Target, a DUF192 domain-containing protein from Alphaproteobacteria: MINSYKIVYKRKNNMHLKIINFFFYLFLIHLNVNVLNASNIIYGAVELKKSNTFLKVEIADTIEKRRKGLMFRKFLDKEKGMLFVLPSEDLASVWMKNTLFSLDIIFISKDKLIVDFIEKTIPLSEKIYTTKKNIKYILEVNSGLIESLKIRLGDEINIEY
Starting binder, a nanobody, numbered sequentially along the chain shown: QVQLQESGGGVVGPGGSLRLACAFSGRNVSSFIRAWFRQTPGEERDFVAAINWRGDSTSYGDFVEGRFTITRDNAKNTVNLQMNFLKPEDTADYYCAAIPPFGRVMTFRYWGQGTQVTVSS

Backbone model:
Amino acid sequence: MINSYKIVYKRKNNMHLKIINFFFYLFLIHLNVNVLNASNIIYGAVELKKSNTFLKVEIADTIEKRRKGLMFRKFLDKEKGMLFVLPSEDLASVWMKNTLFSLDIIFISKDKLIVDFIEKTIPLSEKIYTTKKNIKYILEVNSGLIESLKIRLGDEINIEY
Amino acid sequence: QVQLQESGGGVVGPGGSLRLACAFSGRNVSSFIRAWFRQTPGEERDFVAAINWRGDSTSYGDFVEGRFTITRDNAKNTVNLQMNFLKPEDTADYYCAAIPPFGRVMTFRYWGQGTQVTVSS
Repeated sequence: MINSYKIVYKRKNNMHLKIINFFFYLFLIHLNVNVLNASNIIYGAVELKKSNTFLKVEIADTIEKRRKGLMFRKFLDKEKGMLFVLPSEDLASVWMKNTLFSLDIIFISKDKLIVDFIEKTIPLSEKIYTTKKNIKYILEVNSGLIESLKIRLGDEINIEY
Repeated sequence: QVQLQESGGGVVGPGGSLRLACAFSGRNVSSFIRAWFRQTPGEERDFVAAINWRGDSTSYGDFVEGRFTITRDNAKNTVNLQMNFLKPEDTADYYCAAIPPFGRVMTFRYWGQGTQVTVSS
């Protein structure tokens, strides 16, 4: 499903098609809502605007979801991530405790600008990283994405959920 | 109830040293991750140092440049910040903070009142 979006987007390359493809992507995410208890998982989309890259993200917007994060997961698909949403702009600490694969971790201000990041974190490490400034969002993706997309401080993103 | 109290601030000349201490009180505080931050008026807080409950994982803000050392004494429920080779730029209010060690993403819930460090030329 997501691969057909990338093919269509690449071939058309115009503003109206980009907007339609983005909203169709969001529509498909909402249609895949699980029933019962599994439907507590909320999905959203993140656009890395400079590279026109789209990610399907799990939303960690409760204390329980932020505590678990990607702990105990065996892998994360290349086009997927997790978006942590703090209740207010704040200082935070992160570590790789119980996290079985390497991540790139991206710290995002309330204005949806990338303000810091960590590349290629060490699985299972209890080394504490504490944010230098107040942040609102944390985006976690597979290691290597920052390098491959040439992500820089000050890059703007879109978030929908 | 968790409470944090800083001590050891003061006035020192450039190149001097100070040792800050933070005393923790409350139930089950020995397991908390402990940190130091600093703030100058009109600016956001800057991260200085953090240490896990075992004392075997530490991290420092970039401006520290090997000059500060965070340590903890779990028997006394204290955390210390040894600050060496102080510069005028290190003048700030210094705060200790704590996070319960739950989960992947943790926000600082407990803060001290702060202690002033002044490095006068």

Every structure and every statement about binding below comes from computation, not from experiment.

## Step 1: p.Phe102Gln + p.Val105Asn

The starting design serves as the reference, and the first step evaluates p.Phe102Gln + p.Val105Asn. This binder is predicted to bind far more weakly than the reference. Both residues sit in CDR3. In the reference, Phe102 lies against target Arg67, while Val105 fills an apolar patch formed by target Phe84, Val94 and Ile138 and pairs through its backbone with target Arg66. The model finds no reliable placement for the variant, so its new contacts cannot be described. A likely reason is that the polar amide of Asn105 suits that apolar patch poorly. The reference is unchanged.

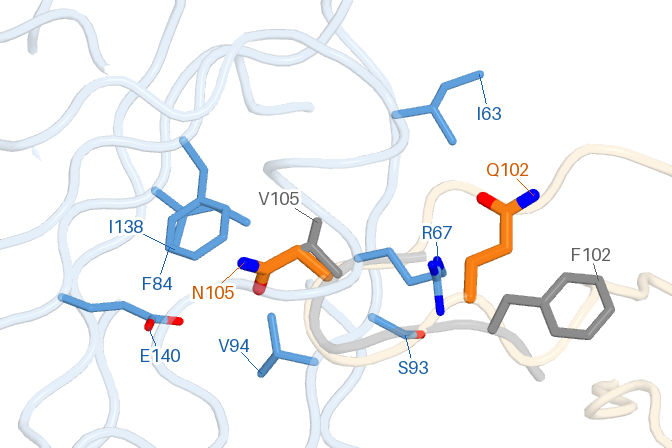
Close-up of p.Phe102Gln + p.Val105Asn near target Arg67, Phe84, Val94 and Ile138, with the old side chains in gray, the new ones in orange and the target's residues in blue. The close-ups each come from a single predicted structure, whose polar contacts are dashed; only those that persist from model to model count as bonds in the text.

## Step 2: p.Phe102Ile + p.Phe108Gln

By the model's reckoning, the p.Phe102Ile + p.Phe108Gln variant is a stronger binder than the reference. Ile102 keeps the packing on target Arg67. At the far end of CDR3, Phe108 packs on target Thr130, whereas Gln108 makes no steady contact. Nearby residues compensate: Pro101 now packs on target Trp95, and the Arg109 side chain packs on target Leu91 and hydrogen-bonds to its backbone. These gains may outweigh the lost Thr130 contact, though the two edits are not separated. Both carry forward in the new reference.

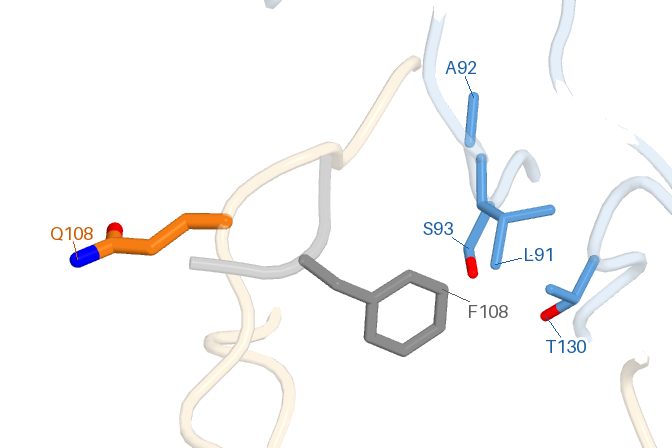
Close-up of p.Phe108Gln near target Leu91, Ala92, Ser93 and Thr130.

## Step 3: p.Arg34Lys + p.Ile102Pro

p.Arg34Lys + p.Ile102Pro on the target: a probable impairment, and a large one. Position 34, in CDR1, has no steady target contact before or after the edit. In CDR3, Ile102 packs on target Arg67, but Pro102 loses that contact and only grazes target Trp95. The smaller proline side chain probably covers less of the target. Some contacts appear elsewhere, including a hydrogen bond from the Ser57 side chain to the backbone of target Glu126, so the contact list does not fully explain so large a drop. The reference stays as it was.

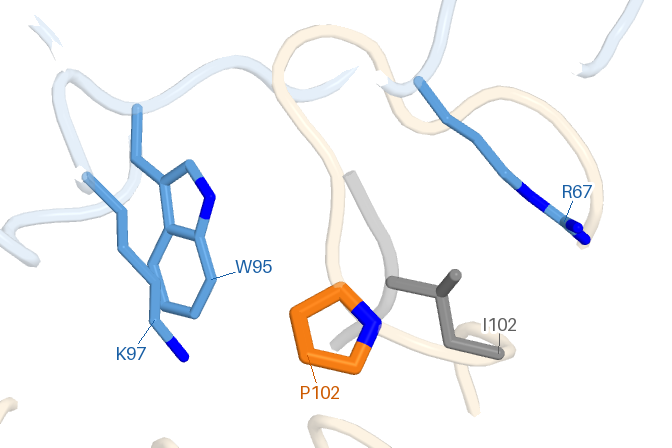
Close-up of p.Ile102Pro near target Arg67, Trp95 and Lys97.

## Step 4: p.Asn52Ser + p.Gly103Val + p.Val105Leu

This step evaluates p.Asn52Ser + p.Gly103Val + p.Val105Leu. The binder is expected to bind far more weakly than the reference. Asn52, in CDR2, has only a marginal contact with target Ile128. In CDR3, the backbone of Gly103 hydrogen-bonds to target Trp95, and Val105 packs on target Phe84, Val94 and Ile138. No dependable pose emerges for the variant. Valine and leucine are both larger than the residues they replace, so this stretch of CDR3 may lack room for them. The reference is retained.

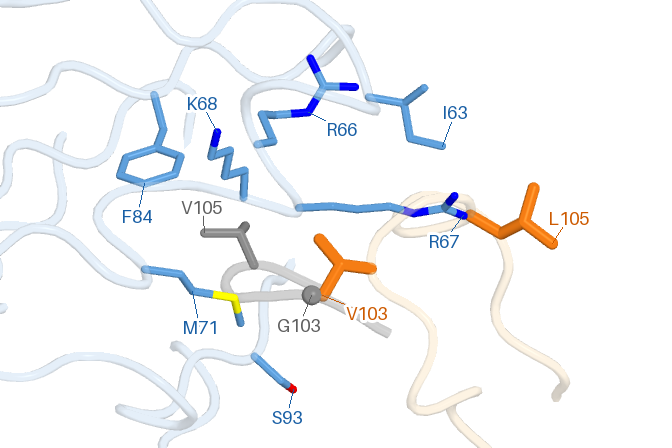
Close-up of p.Gly103Val + p.Val105Leu, laid onto the earlier design's pose, near target Arg66, Arg67, Met71 and Phe84.

## Step 5: p.Arg54Asp + p.Ile102His + p.Arg104Val

By the model's reckoning, the p.Arg54Asp + p.Ile102His + p.Arg104Val variant is a far weaker binder than the reference. In CDR2, Arg54 forms a salt bridge with target Glu126. In CDR3, Ile102 packs on target Arg67, and Arg104 does several jobs: a salt bridge with target Glu140, a side-chain hydrogen bond to the backbone of target Trp95, packing on target Met71, and backbone pairing with target Arg67 and Trp95. The variant's own pose is uncertain. Asp54 and Val104 both remove a positive charge that faces an acidic target residue, which plausibly contributes. The reference does not change.

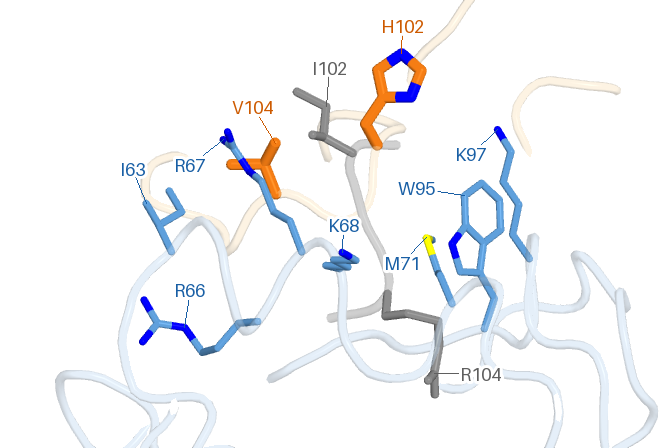
Close-up of p.Ile102His + p.Arg104Val, laid onto the earlier design's pose, near target Arg67, Met71, Trp95 and Lys97.

## Step 6: p.Ile99Tyr + p.Arg104Phe

p.Ile99Tyr + p.Arg104Phe on the target: a probable and severe impairment. Ile99, early in CDR3, makes only slight contact with target Ser93, so little is lost there directly. Arg104 holds the salt bridge to target Glu140 and the side-chain hydrogen bond to the Trp95 backbone. Phenylalanine is uncharged and can offer neither, which probably matters, although the model places the variant too uncertainly to show what replaces them. The reference is kept.

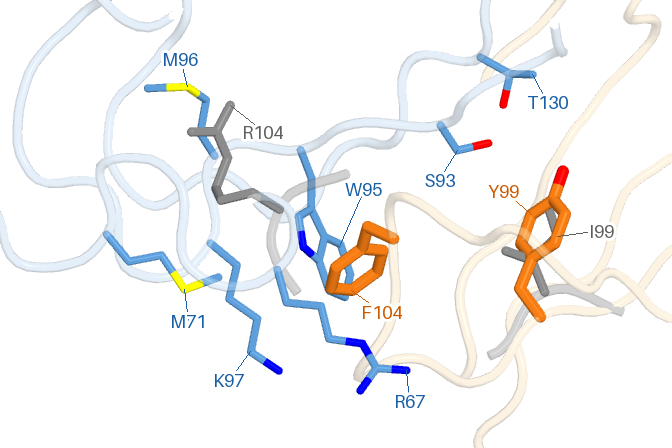
Close-up of p.Ile99Tyr + p.Arg104Phe, laid onto the earlier design's pose, near target Arg67, Met71, Ser93 and Trp95.

## Step 7: p.Gly103Ser + p.Val105Thr

Step 7 evaluates p.Gly103Ser + p.Val105Thr. This binder is modelled as binding far more weakly than the reference. Gly103 contributes its backbone hydrogen bond to target Trp95, and Val105 its packing on target Phe84, Val94 and Ile138. No trustworthy arrangement is available for Ser103 or Thr105. Threonine is close to valine in size but carries a hydroxyl, so polarity in the apolar patch is one plausible cause; the added side chain at 103 is another suspect. The reference stands.

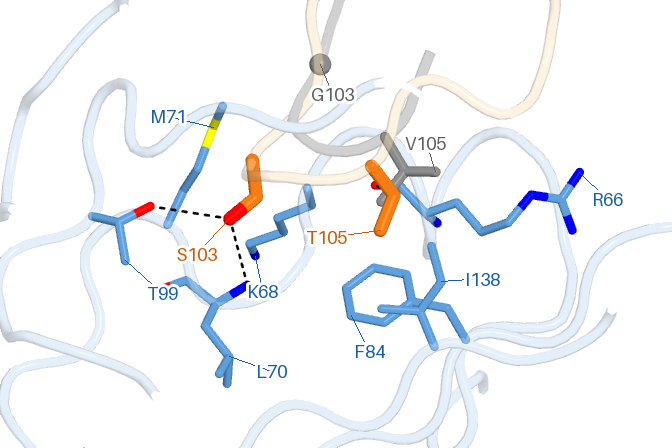
Close-up of p.Gly103Ser + p.Val105Thr near target Arg66, Met71, Phe84 and Ile138.

## Step 8: p.Asn52Ile + p.Ser59Trp + p.Pro101Gly

By the model's reckoning, the p.Asn52Ile + p.Ser59Trp + p.Pro101Gly variant is a much weaker binder than the reference. In CDR2, Asn52 barely meets target Ile128, while the Ser59 side chain hydrogen-bonds to that residue's backbone. In CDR3, Pro101 packs on target Trp95. The variant has no well-defined pose. Tryptophan is far bulkier than serine, and glycine has no side chain to set against Trp95; either change could contribute, and nothing here separates them. The reference remains.

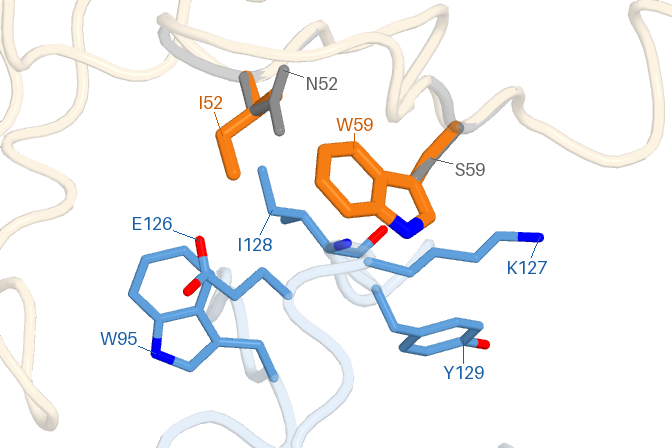
Close-up of p.Asn52Ile + p.Ser59Trp, laid onto the earlier design's pose, near target Trp95, Glu126, Lys127 and Ile128.

## Step 9: p.Ile33Ser + p.Thr58Ile

p.Ile33Ser + p.Thr58Ile on the target: a probable impairment. In CDR1, Ile33 packs on target Ile128, and Ser33 keeps only a trace of that contact. In CDR2, the faint touch of Thr58 on target Lys127 disappears with Ile58. Arg104 gains packing on target Gly69, and Val105 regains its backbone pairing with target Arg66, yet the prediction still falls. Serine is smaller and more polar than isoleucine, so it probably makes a poorer partner for Ile128. The edits are not carried forward.

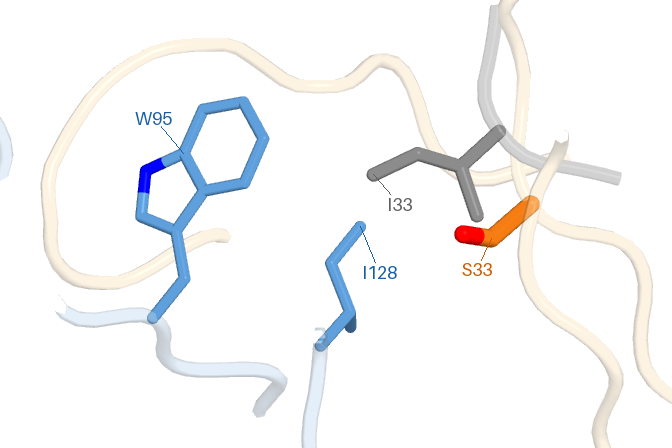
Close-up of p.Ile33Ser near target Trp95 and Ile128.

## Step 10: p.Arg34Phe + p.Ala50Ser + p.Arg109Phe

Step 10 evaluates p.Arg34Phe + p.Ala50Ser + p.Arg109Phe. This binder is predicted to bind more strongly than the reference. Position 34 remains without steady target contact, and Ser50, in CDR2, gains only a light touch on target Thr130. The larger change is at the end of CDR3. Arg109 hydrogen-bonds to target Ser93 and to the Leu91 backbone, and packs on Leu91; Phe109 gives up the hydrogen bonds but packs on target Leu91, Ala92 and Thr130. Trp111 also comes to rest on Leu91. A broad aromatic side chain seems to suit this largely apolar surface, though the edits came together. All three enter the new reference.

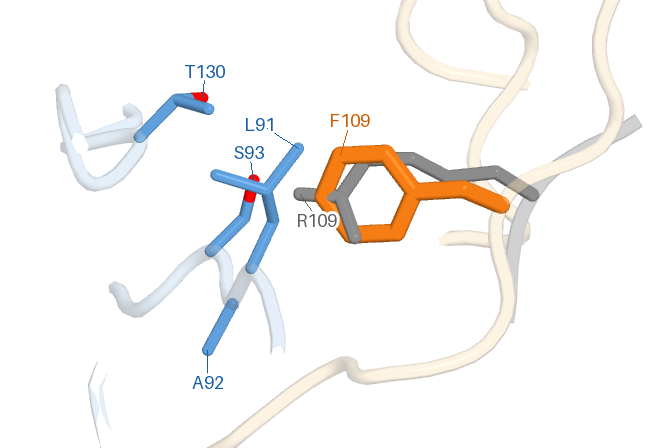
Close-up of p.Arg109Phe near target Leu91, Ala92, Ser93 and Thr130.

## Step 11: p.Ser50Ala + p.Ser57Ala + p.Met106Phe

By the model's reckoning, the p.Ser50Ala + p.Ser57Ala + p.Met106Phe variant is a far weaker binder than the reference. The two CDR2 positions touch the target only lightly, before and after. In CDR3, Phe106 keeps Met106's backbone pairing with target Ser93 and its packing on Ser93 and Trp95, but loses target Val94. Farther away, the salt bridge between binder Asp46 and target Lys133 is gone, as is Phe47's packing on target Lys132. Phenylalanine's rigid ring may fit less well than flexible methionine, but the contacts do not settle the matter. The reference is unaltered.

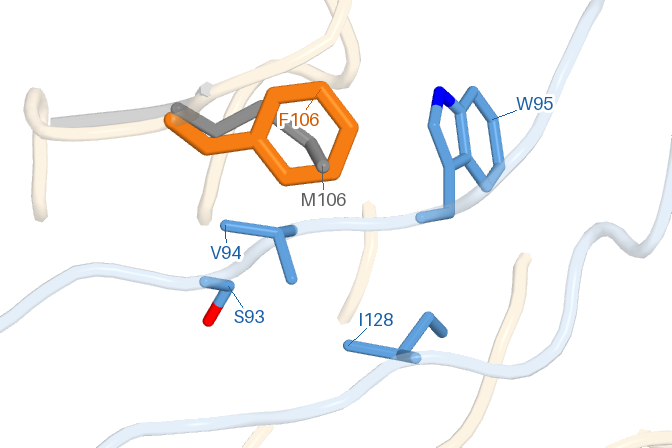
Close-up of p.Met106Phe near target Ser93, Val94, Trp95 and Ile128.

## Step 12: p.Arg54Trp + p.Ser59Thr + p.Gly103Asn

p.Arg54Trp + p.Ser59Thr + p.Gly103Asn on the target: a probable impairment of large size. In the current reference, Arg54 no longer has a steady target contact, and Ser59 only brushes target Lys127 and Ile128. Gly103 still supplies its backbone hydrogen bond to target Trp95. The variant cannot be placed with confidence. Asparagine adds bulk where glycine has none, a plausible source of trouble, but the step does not isolate it. The reference holds.

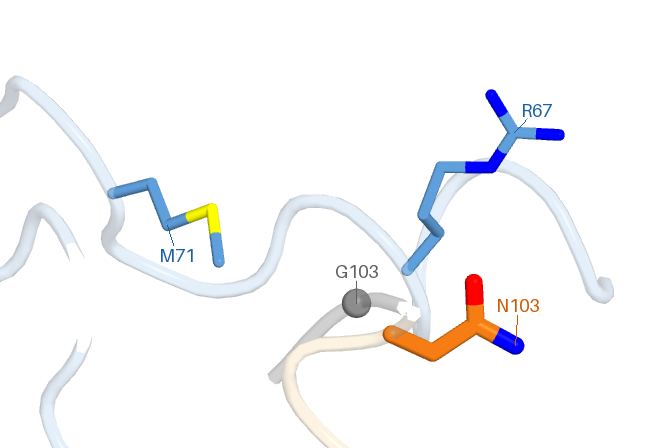
Close-up of p.Gly103Asn near target Arg67 and Met71.

## Step 13: p.Asn28Gly + p.Trp53Gly + p.Ile102Pro

This step evaluates p.Asn28Gly + p.Trp53Gly + p.Ile102Pro. The binder is expected to bind more weakly than the reference. Asn28 (CDR1) and Trp53 (CDR2) have no steady target contact, and neither do their glycine replacements. Pro102 packs on target Trp95 instead of Arg67. The Ser57 and Thr107 side chains gain hydrogen bonds to the backbones of target Glu126 and Leu91, respectively, while the Asp46–Lys133 salt bridge and the packing of Phe47 on target Lys132 are lost. Losing that charge pair may weigh on the result, but the mixed contacts give no clear account. The reference is kept.

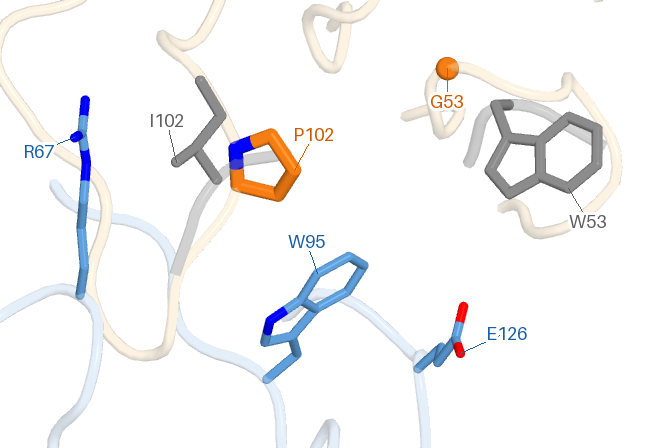
Close-up of p.Trp53Gly + p.Ile102Pro near target Arg67, Trp95 and Glu126.

## Step 14: p.Ser57Arg + p.Arg104Glu + p.Thr107Val

By the model's reckoning, the p.Ser57Arg + p.Arg104Glu + p.Thr107Val variant is a far weaker binder than the reference. Ser57 and Thr107 make only light contacts, the first with target Lys127 and the second with Leu86, Leu91 and Ala92. Arg104 is deeply engaged: it bridges to target Glu140, hydrogen-bonds to Thr99 and the Trp95 backbone, and packs on Lys68, Gly69, Met71 and Trp95. The variant's pose is unreliable. Glu104 would probably set a negative charge against the negative Glu140. The reference is not replaced.

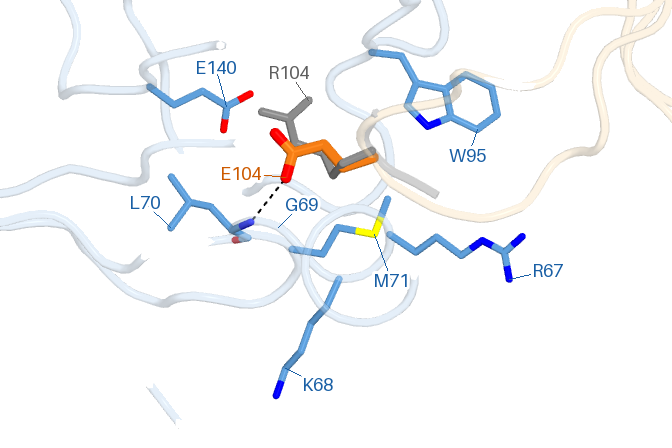
Close-up of p.Arg104Glu near target Lys68, Met71, Trp95 and Glu140.

## Step 15: p.Ile33Leu + p.Arg54Lys + p.Pro101Thr

p.Ile33Leu + p.Arg54Lys + p.Pro101Thr on the target: a probable improvement. Leu33 preserves the apolar packing on target Ile128. Position 54 has no steady target contact with either basic residue. In CDR3, Thr101 keeps Pro101's packing on target Trp95 and adds Ile128, while Met106 loses its contact with Val94. The extra contact at 101 may help, but no single edit can be credited. All three join the new reference.

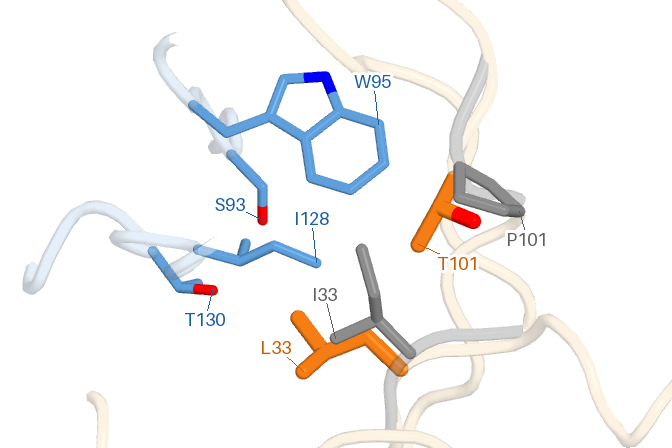
Close-up of p.Ile33Leu + p.Pro101Thr near target Ser93, Trp95, Ile128 and Thr130.

## Step 16: p.Ser57Ala + p.Met106Phe

Step 16 evaluates p.Ser57Ala + p.Met106Phe. This binder is computed to bind far more weakly than the reference. Ala57 loses a slight touch on target Lys127. Phe106 keeps the backbone pairing with target Ser93 and the packing on Ser93 and Trp95, and even adds Ile128. Phe47 loses target Lys132. These contacts do not explain so large a drop. The same pair also appears in step 11, so the two results agree without showing which edit is responsible. The reference is unchanged.

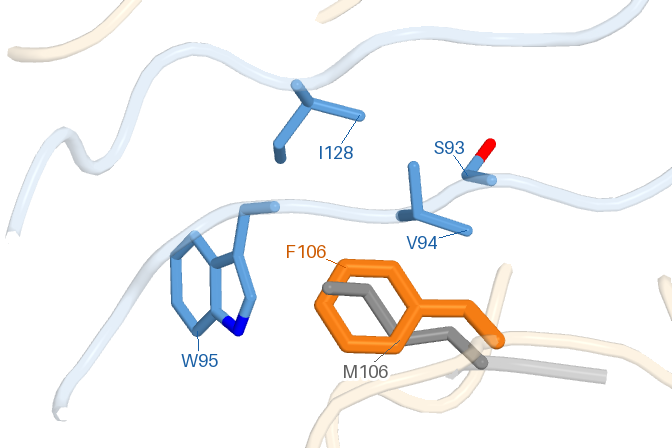
Close-up of p.Met106Phe near target Ser93, Val94, Trp95 and Ile128.

## The overall best design

The best design is the reference set at step 15. It combines p.Ile33Leu, p.Arg34Phe, p.Ala50Ser, p.Arg54Lys, p.Pro101Thr, p.Phe102Ile, p.Phe108Gln and p.Arg109Phe, and is predicted to bind far more strongly than the starting design.

Final binder: QVQLQESGGGVVGPGGSLRLACAFSGRNVSSFLFAWFRQTPGEERDFVASINWKGDSTSYGDFVEGRFTITRDNAKNTVNLQMNFLKPEDTADYYCAAIPTIGRVMTQFYWGQGTQVTVSS

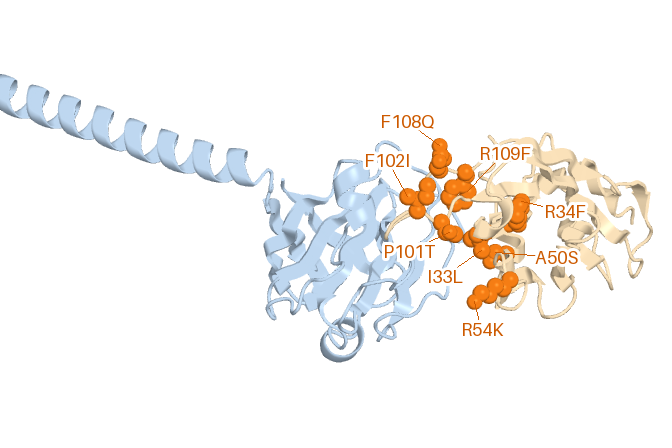
The whole final complex, with the target in pale blue, the binder in pale orange and the side chains that differ from the start as orange spheres.

## What this target wants from a binder

The predictions favor a binder that works mainly through CDR3. Position 104 calls for arginine, which meets target Glu140 and the Trp95 backbone; valine, phenylalanine and glutamate all accompany large predicted losses. Position 105 favors valine against Phe84, Val94 and Ile138, since asparagine, threonine and the larger leucine all fare badly. Position 103 favors glycine over valine, serine or asparagine. These replacements were always tested alongside others, so the pattern is suggestive rather than proven.

Around this core, position 102 accepts isoleucine against target Arg67, while variants with glutamine, histidine or proline there fall behind. Position 33 favors an apolar side chain, isoleucine or leucine, facing Ile128. Position 101 does well with proline or threonine on Trp95, and glycine is best avoided. An aromatic residue at 109 appears to suit Leu91, Ala92 and Thr130. Methionine at 106 is the safer choice, because phenylalanine appears only in variants predicted to be much weaker, though always with p.Ser57Ala.

Overall, the predictions favor keeping the 103–105 stretch intact, matching apolar side chains to apolar patches, and keeping negative charge away from Glu140. Positions with little target contact, such as 34 and 54, offer no clear lesson of their own.